# Tuning a minibinder against an archaeal ferredoxin subunit

The target is an archaeal non-heme iron oxygenase ferredoxin subunit, or possibly one domain of it.

Target sequence: MSEFITAGKKEDFEEGKGKLIESNGKKIALYLKDGNFHAFDNECKHMGGPLCDGSLEEENIVCPWHGWKYNIKTGVSPVNADAKVNTYNVKIEDNEVKIEI

Starting minibinder, 92 residues: DSFFSEKRLLRLIERFKSGYKAGDREEERQAIRDLARLVRDHPEEALQVFKDEYGDFTLENLITLFKNQKKKFGEDLAEDADSAIKAARKLQ

The two are predicted to dock like this:
Amino acid sequence: MSEFITAGKKEDFEEGKGKLIESNGKKIALYLKDGNFHAFDNECKHMGGPLCDGSLEEENIVCPWHGWKYNIKTGVSPVNADAKVNTYNVKIEDNEVKIEI
Amino acid sequence: DSFFSEKRLLRLIERFKSGYKAGDREEERQAIRDLARLVRDHPEEALQVFKDEYGDFTLENLITLFKNQKKKFGEDLAEDADSAIKAARKLQ
Repeated sequence: MSEFITAGKKEDFEEGKGKLIESNGKKIALYLKDGNFHAFDNECKHMGGPLCDGSLEEENIVCPWHGWKYNIKTGVSPVNADAKVNTYNVKIEDNEVKIEI
Repeated sequence: DSFFSEKRLLRLIERFKSGYKAGDREEERQAIRDLARLVRDHPEEALQVFKDEYGDFTLENLITLFKNQKKKFGEDLAEDADSAIKAARKLQ
């Protein structure tokens, strides 16, 4: 059974900057891009680098350690077809950003 | 010139990760500095260990690692990071 957790208020987030959301043992990176929120597993599948400290290049999150990329909508790496991070649904309710776990 | 062993390189990688996880910025920096020196002195062997340990690891990934750590730590890492990058680029 899924649940939504509150990540913060919409105004707490800055375009292109990641935020680490921790809940129930999960670590989730949350980004605001072009008015839309994107949430995915924080741990890069390569060396475990923190995607919340990464950078956005077009539709990809770039790991801050050695640059593996993941599409922020699908979680799939455009370079390493077998690499994938889970993505999470995000909704905004009453100016609060919520992530479905 | 330093002694190379696979075990030493893997331990430095684990120190780097552990330092980050603990929020111990100085331990993180020291580990990546020592890793950079090992790559500077033994670039071929180091790259092979990364490839063996982390599938699909490329030379460009190794170069990118040190570029990014240079950005994070600035002058406190720049010389070591640049020397590792220079050594890695000679493998092309």

The target site consists mostly of loops, which supply His46, Met47, Gly48, Pro50, Asp53, Pro64, Trp65 and His66. Strands add Cys63, Gly67 and Trp68. Nothing here is measured: every structure and outcome is computed. Each step makes one or two replacements in the running best, initially the starting design.

## Binder helices 1 and 4

Step 1 makes Y20W+L65F, enlarging one side chain in helix 1 and another in helix 4. The starting design cannot be placed reliably on the target, so its residues have no assignable contacts. The pair is predicted to be deleterious. The variant's placement is also uncertain, leaving the loss unexplained.

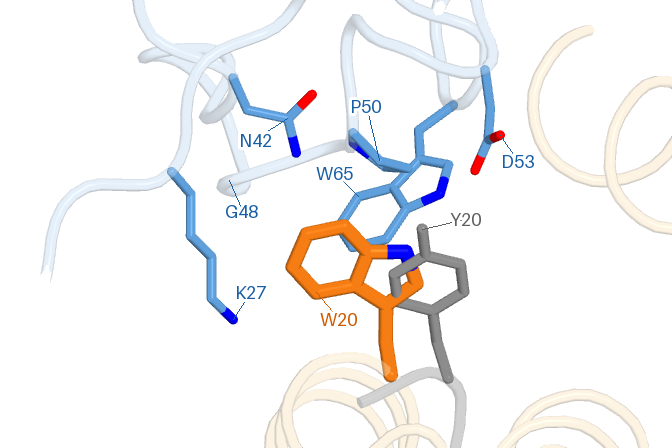
Y20W is shown with target residues including Pro50, Asp53 and Trp65, with the old side chain gray, the new one orange and the target's residues blue. Throughout, dashed lines are the polar contacts of just the one model drawn; only those that persist from model to model count as bonds in the text.

Step 2, L65Y+Q69L, puts a phenol ring in place of binder Leu65 and a hydrocarbon side chain in place of Gln69, one turn along helix 4. The result is a predicted loss, with no dependable pose to interpret.

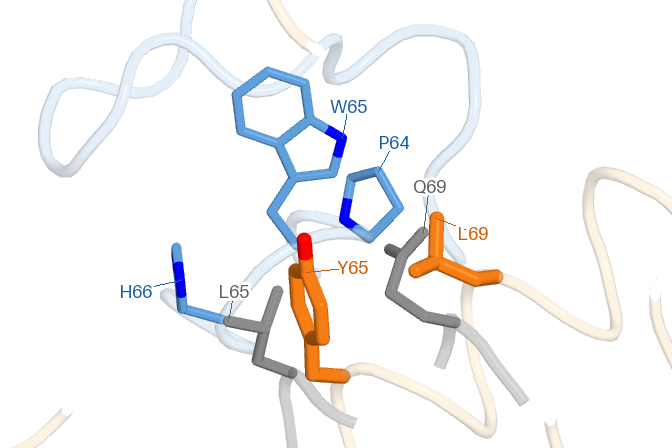
L65Y+Q69L is shown with target Pro64, Trp65 and His66.

Step 3, K17R+Q69K, keeps the positive charge of Lys17 in helix 1 and adds another in helix 4. This is predicted to be deleterious, and the binding mode stays unresolved.

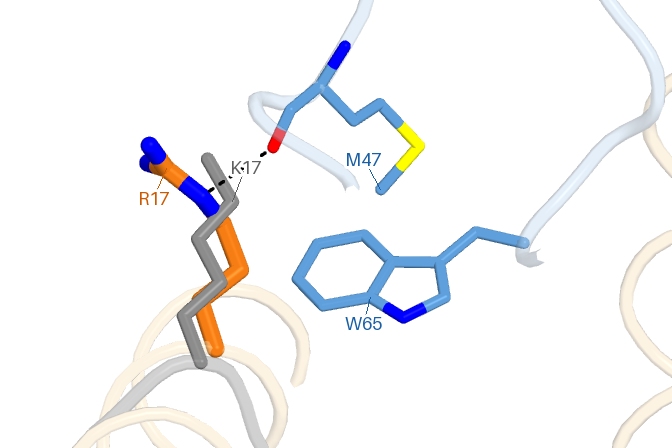
K17R appears with target Met47 and Trp65.

Step 4 makes Y20W alone, trading a phenol for a larger indole. A predicted loss follows. Tryptophan is thus unfavorable here in the starting design, though no reliable contacts show why.

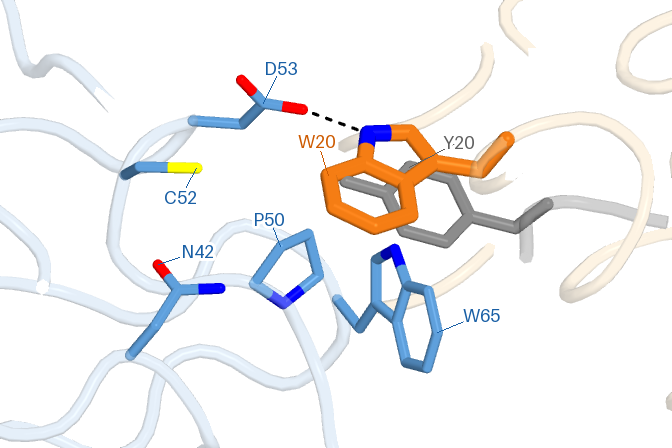
Y20W is drawn with target residues including Pro50, Asp53 and Trp65.

Step 5, F16E, exchanges an aromatic ring in helix 1 for a carboxylate. It is predicted to be deleterious, again without a trustworthy pose. The starting design remains the running best.

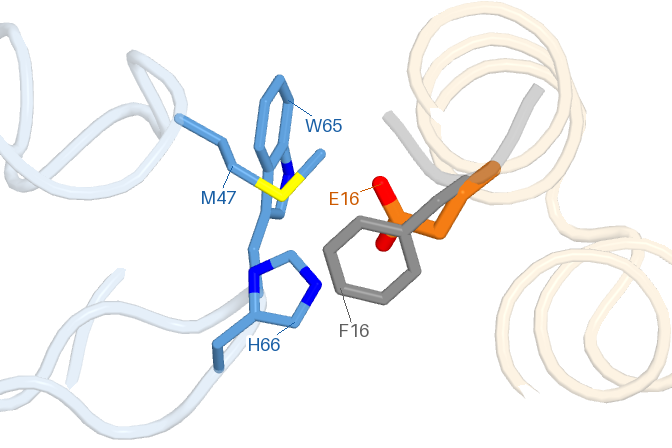
F16E is shown with target Met47, Trp65 and His66, with the old binder laid onto the new pose.

## Around target His46 and His66

Step 6, E28T+N61D, removes the charge of Glu28 in binder helix 2 and turns the amide of Asn61 in helix 4 into an acid. Neither old residue has known contacts. The pair is predicted to be beneficial and is carried forward. A credible pose emerges, with Asp61 against target His46 and His66, while Thr28 makes no persistent contact. A carboxylate can accept hydrogen bonds from histidine, which makes Asp61 a plausible contributor, but the two effects are not separated.

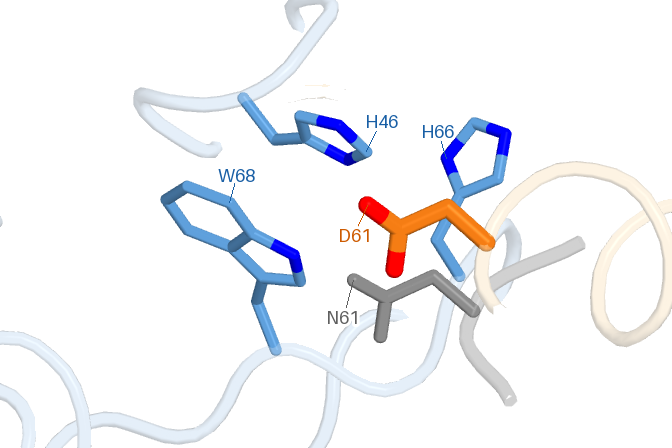
N61D is shown with target His46, His66 and Trp68.

Step 7 makes L35I+D61Q. Binder Leu35, in helix 2, has no lasting target contact, whereas Asp61 touches both histidines. The outcome is a predicted loss, and the pose becomes uncertain. Glutamine may fit the histidines poorly, or the beta-branched isoleucine may disturb its helix.

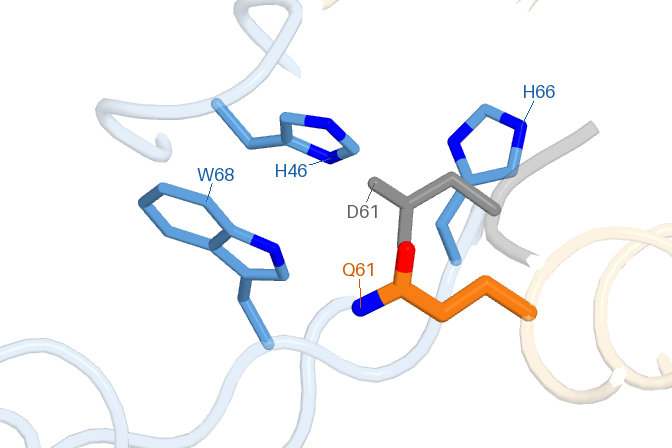
D61Q appears with target His46, His66 and Trp68.

Step 8, D61M, replaces the same histidine-facing aspartate with a flexible, nonpolar side chain. The replacement is predicted to be neutral, so Asp61 stays. Met61 lies against target His66 and Trp68, suggesting that nonpolar contact can stand in for the acid and that negative charge is not essential.

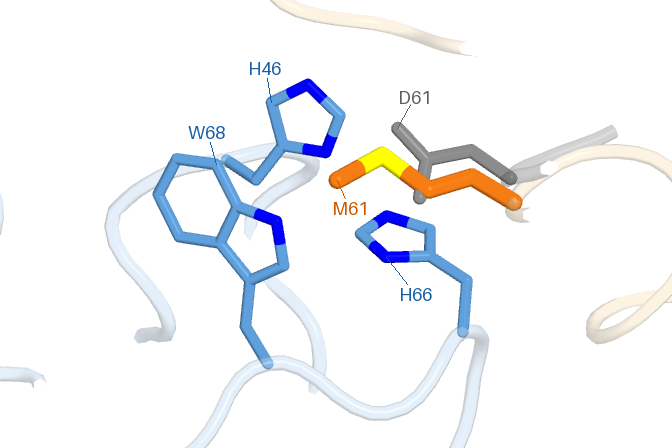
D61M is drawn with target His46, His66 and Trp68.

Step 9 makes L65F, where binder Leu65 rests against target Trp65 and His66. It brings a large predicted gain and joins the running best. Phe65 contacts His66, and elsewhere binder Lys17 reaches target Met47, binder Asp56 meets target Trp68, and binder Gln69 hydrogen-bonds to the backbone of target Pro64. A flat ring against the histidine may seat the whole binder better. The same replacement is part of the loss in step 1, so its value may depend on the accompanying residues.

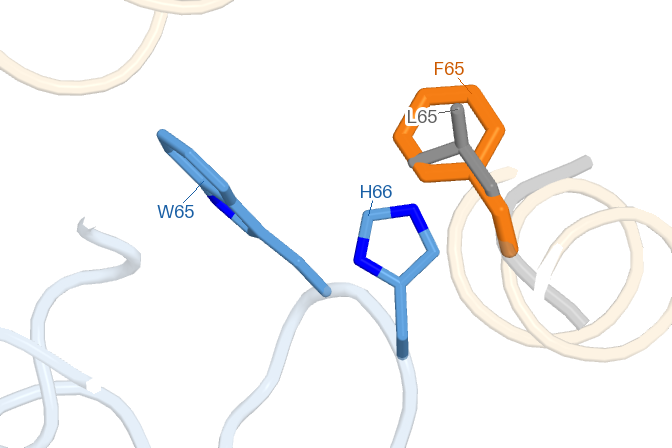
L65F is shown with target Trp65 and His66.

## The face toward target Trp65 and its supporting helices

Step 10 makes F16L+D61K. Binder Phe16 leans on target Trp65, while Asp61 touches both histidines and now hydrogen-bonds to target His46 and Trp68. The pair is predicted to be strongly deleterious, and no reliable pose remains. Lysine cannot accept hydrogen bonds as aspartate does, and leucine offers Trp65 no aromatic face. Either could account for the loss.

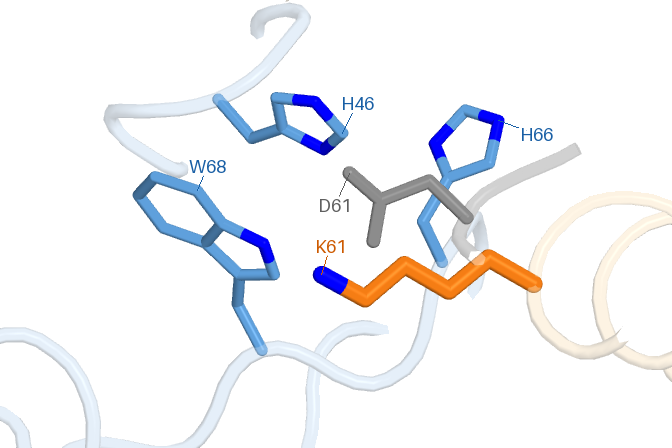
D61K appears with target His46, His66 and Trp68.

Step 11, F16Y+K21S, alters two helix 1 residues that touch target Trp65. Binder Lys21 also hydrogen-bonds to the backbone of target Gly48. A large predicted loss results, with the binder's placement in doubt. Serine is probably too short to replace lysine's contacts, and the tyrosine hydroxyl may be hard to accommodate.

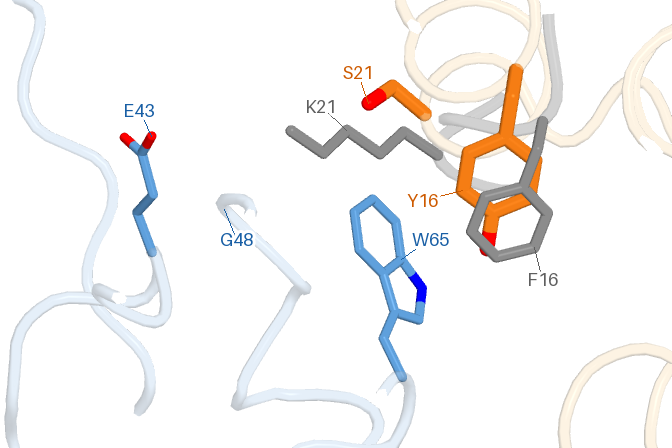
F16Y+K21S is drawn with target Glu43, Gly48 and Trp65.

Step 12, R8E+T28E, reverses a charge in helix 1 and restores the original glutamate in helix 2. Neither Arg8 nor Thr28 consistently touches the target. The predicted loss is large, and the pose is no longer defined. Direct contacts do not explain this, though the added negative charge might destabilize the binder or repel this acidic target.

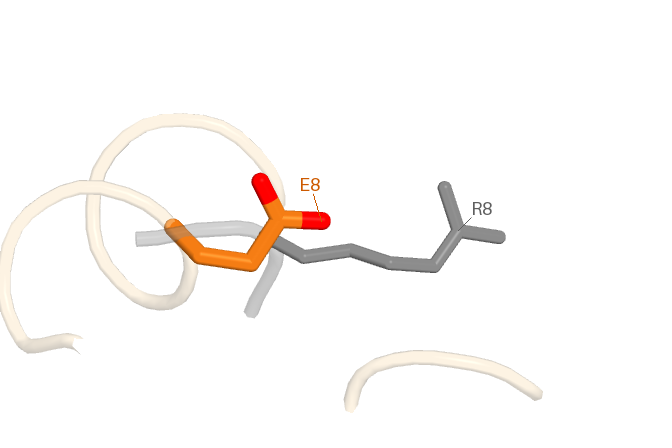
R8E is shown with no target residue close enough to be drawn.

## The binder loop and position 20

Step 13 makes G19S+F57S. Gly19, in helix 1, has no stable target contact, while Phe57, in the loop before helix 4, lies against target His46, Met47 and His66. The pair is predicted to be strongly beneficial, and both replacements are kept.

Ser57 hydrogen-bonds to target His46, and binder Phe50, in helix 3, takes up the contacts with His46, Met47 and His66. Binder Lys17 loses its packing against Met47. The smaller loop residue may make room for Phe50 while giving the histidine a polar partner. Ser19 has no regular target partner but could stiffen its helix, so neither replacement earns sole credit.

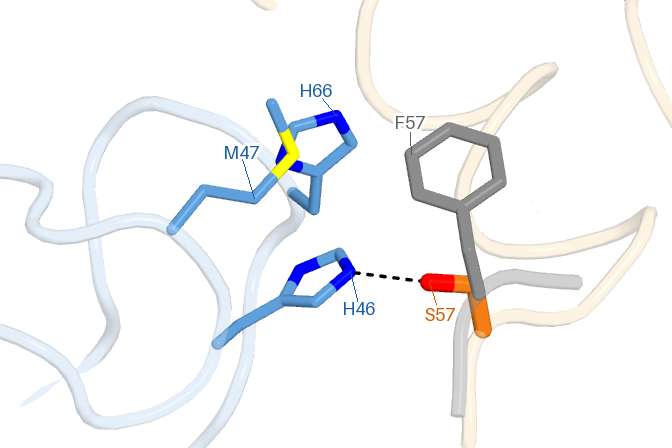
F57S is shown with target His46, Met47 and His66.

Step 14 makes Y20Q+Y54Q. Binder Tyr20 sits against target Pro50, Asp53 and Trp65 and hydrogen-bonds to Asp53, while Tyr54, in the binder loop, touches target Met47. The change is predicted to be strongly deleterious and leaves no dependable pose. Glutamine can form hydrogen bonds, but probably cannot replace the broad ring surface at one or both positions.

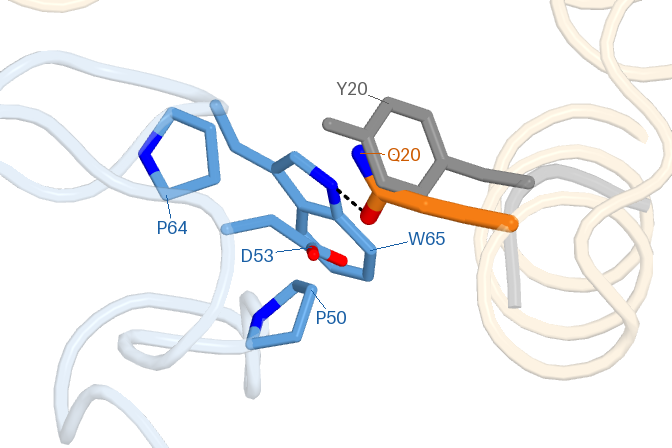
Y20Q appears with target Pro50, Asp53, Pro64 and Trp65.

Step 15 applies Y20W to that same Asp53-bonded tyrosine. It is predicted to be neutral, and Tyr20 is retained. Trp20 contacts target Pro50, Pro64 and Trp65 and still hydrogen-bonds to Asp53. Binder Lys17 regains target Met47, and binder Gln69 gains a hydrogen bond to the Trp65 backbone. However, binder Lys21 loses its bond to target Gly48, and binder Lys72 its salt bridge with Asp53. These shifts may cancel out, and the contrast with step 4 suggests that tolerance of the larger ring depends on the surrounding sequence.

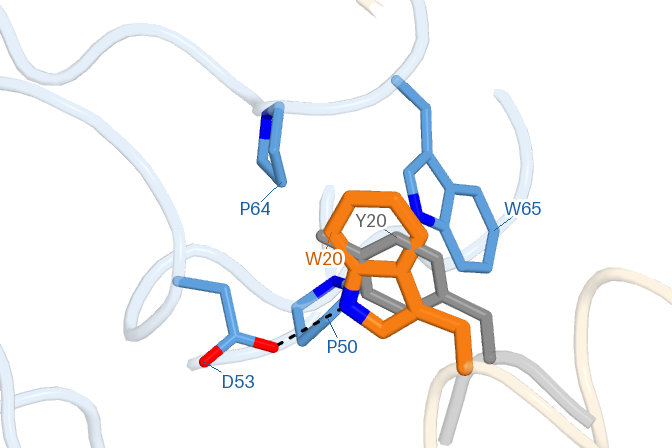
Y20W is drawn with target Pro50, Asp53, Pro64 and Trp65.

Step 16, Y20M+Y54D, exchanges the tyrosine beside target Pro50, Asp53 and Trp65 for methionine, and the one beside target Met47 for aspartate. This gives a large predicted loss and an unresolved pose. Methionine cannot donate the hydrogen bond to Asp53, and a carboxylate probably suits nonpolar Met47 poorly, but their separate costs are unknown.

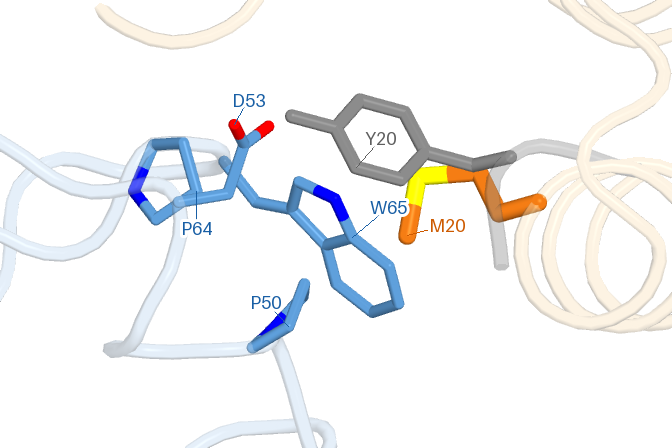
Y20M is shown with target Pro50, Asp53, Pro64 and Trp65, with the variant laid onto the earlier design's pose.

## The interface as a whole

The best design overall comes from step 13 and carries G19S+E28T+F57S+N61D+L65F. It shows a large predicted gain over the start, with a confidently modelled interface.

Final sequence: DSFFSEKRLLRLIERFKSSYKAGDREETRQAIRDLARLVRDHPEEALQVFKDEYGDSTLEDLITFFKNQKKKFGEDLAEDADSAIKAARKLQ

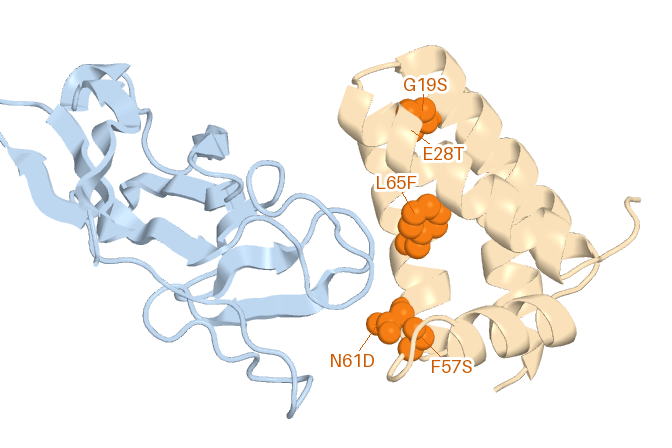
The whole final complex is shown with the target pale blue, the binder pale orange and side chains that differ from the start as orange spheres.

The predictions favor aromatic side chains against the target's rings and Met47. Binder Phe16, Tyr20 and Phe65 gather around target Trp65, binder Phe50 and Phe65 meet target His66, and binder Phe50 and Tyr54 cover Met47. Position 20 appears to suit a ring that also donates a hydrogen bond to target Asp53, whether tyrosine or, in the final background, tryptophan.

Near target His46 and Trp68, the predictions favor small polar partners, binder Ser57 and Asp61, although methionine is tolerated at 61 where tested. Longer polar side chains complete the modelled interface: binder Lys17, Lys21, Asn68 and Gln69 hydrogen-bond to the target backbone, and Lys72 pairs with target Asp53.

The predictions disfavor stripping the rings from binder positions 20 and 54 together, changing Phe16 alongside a lysine at 61 or a serine at 21, and placing glutamates at both 8 and 28. Each of these cautions rests on paired replacements, so it applies most firmly to the combination.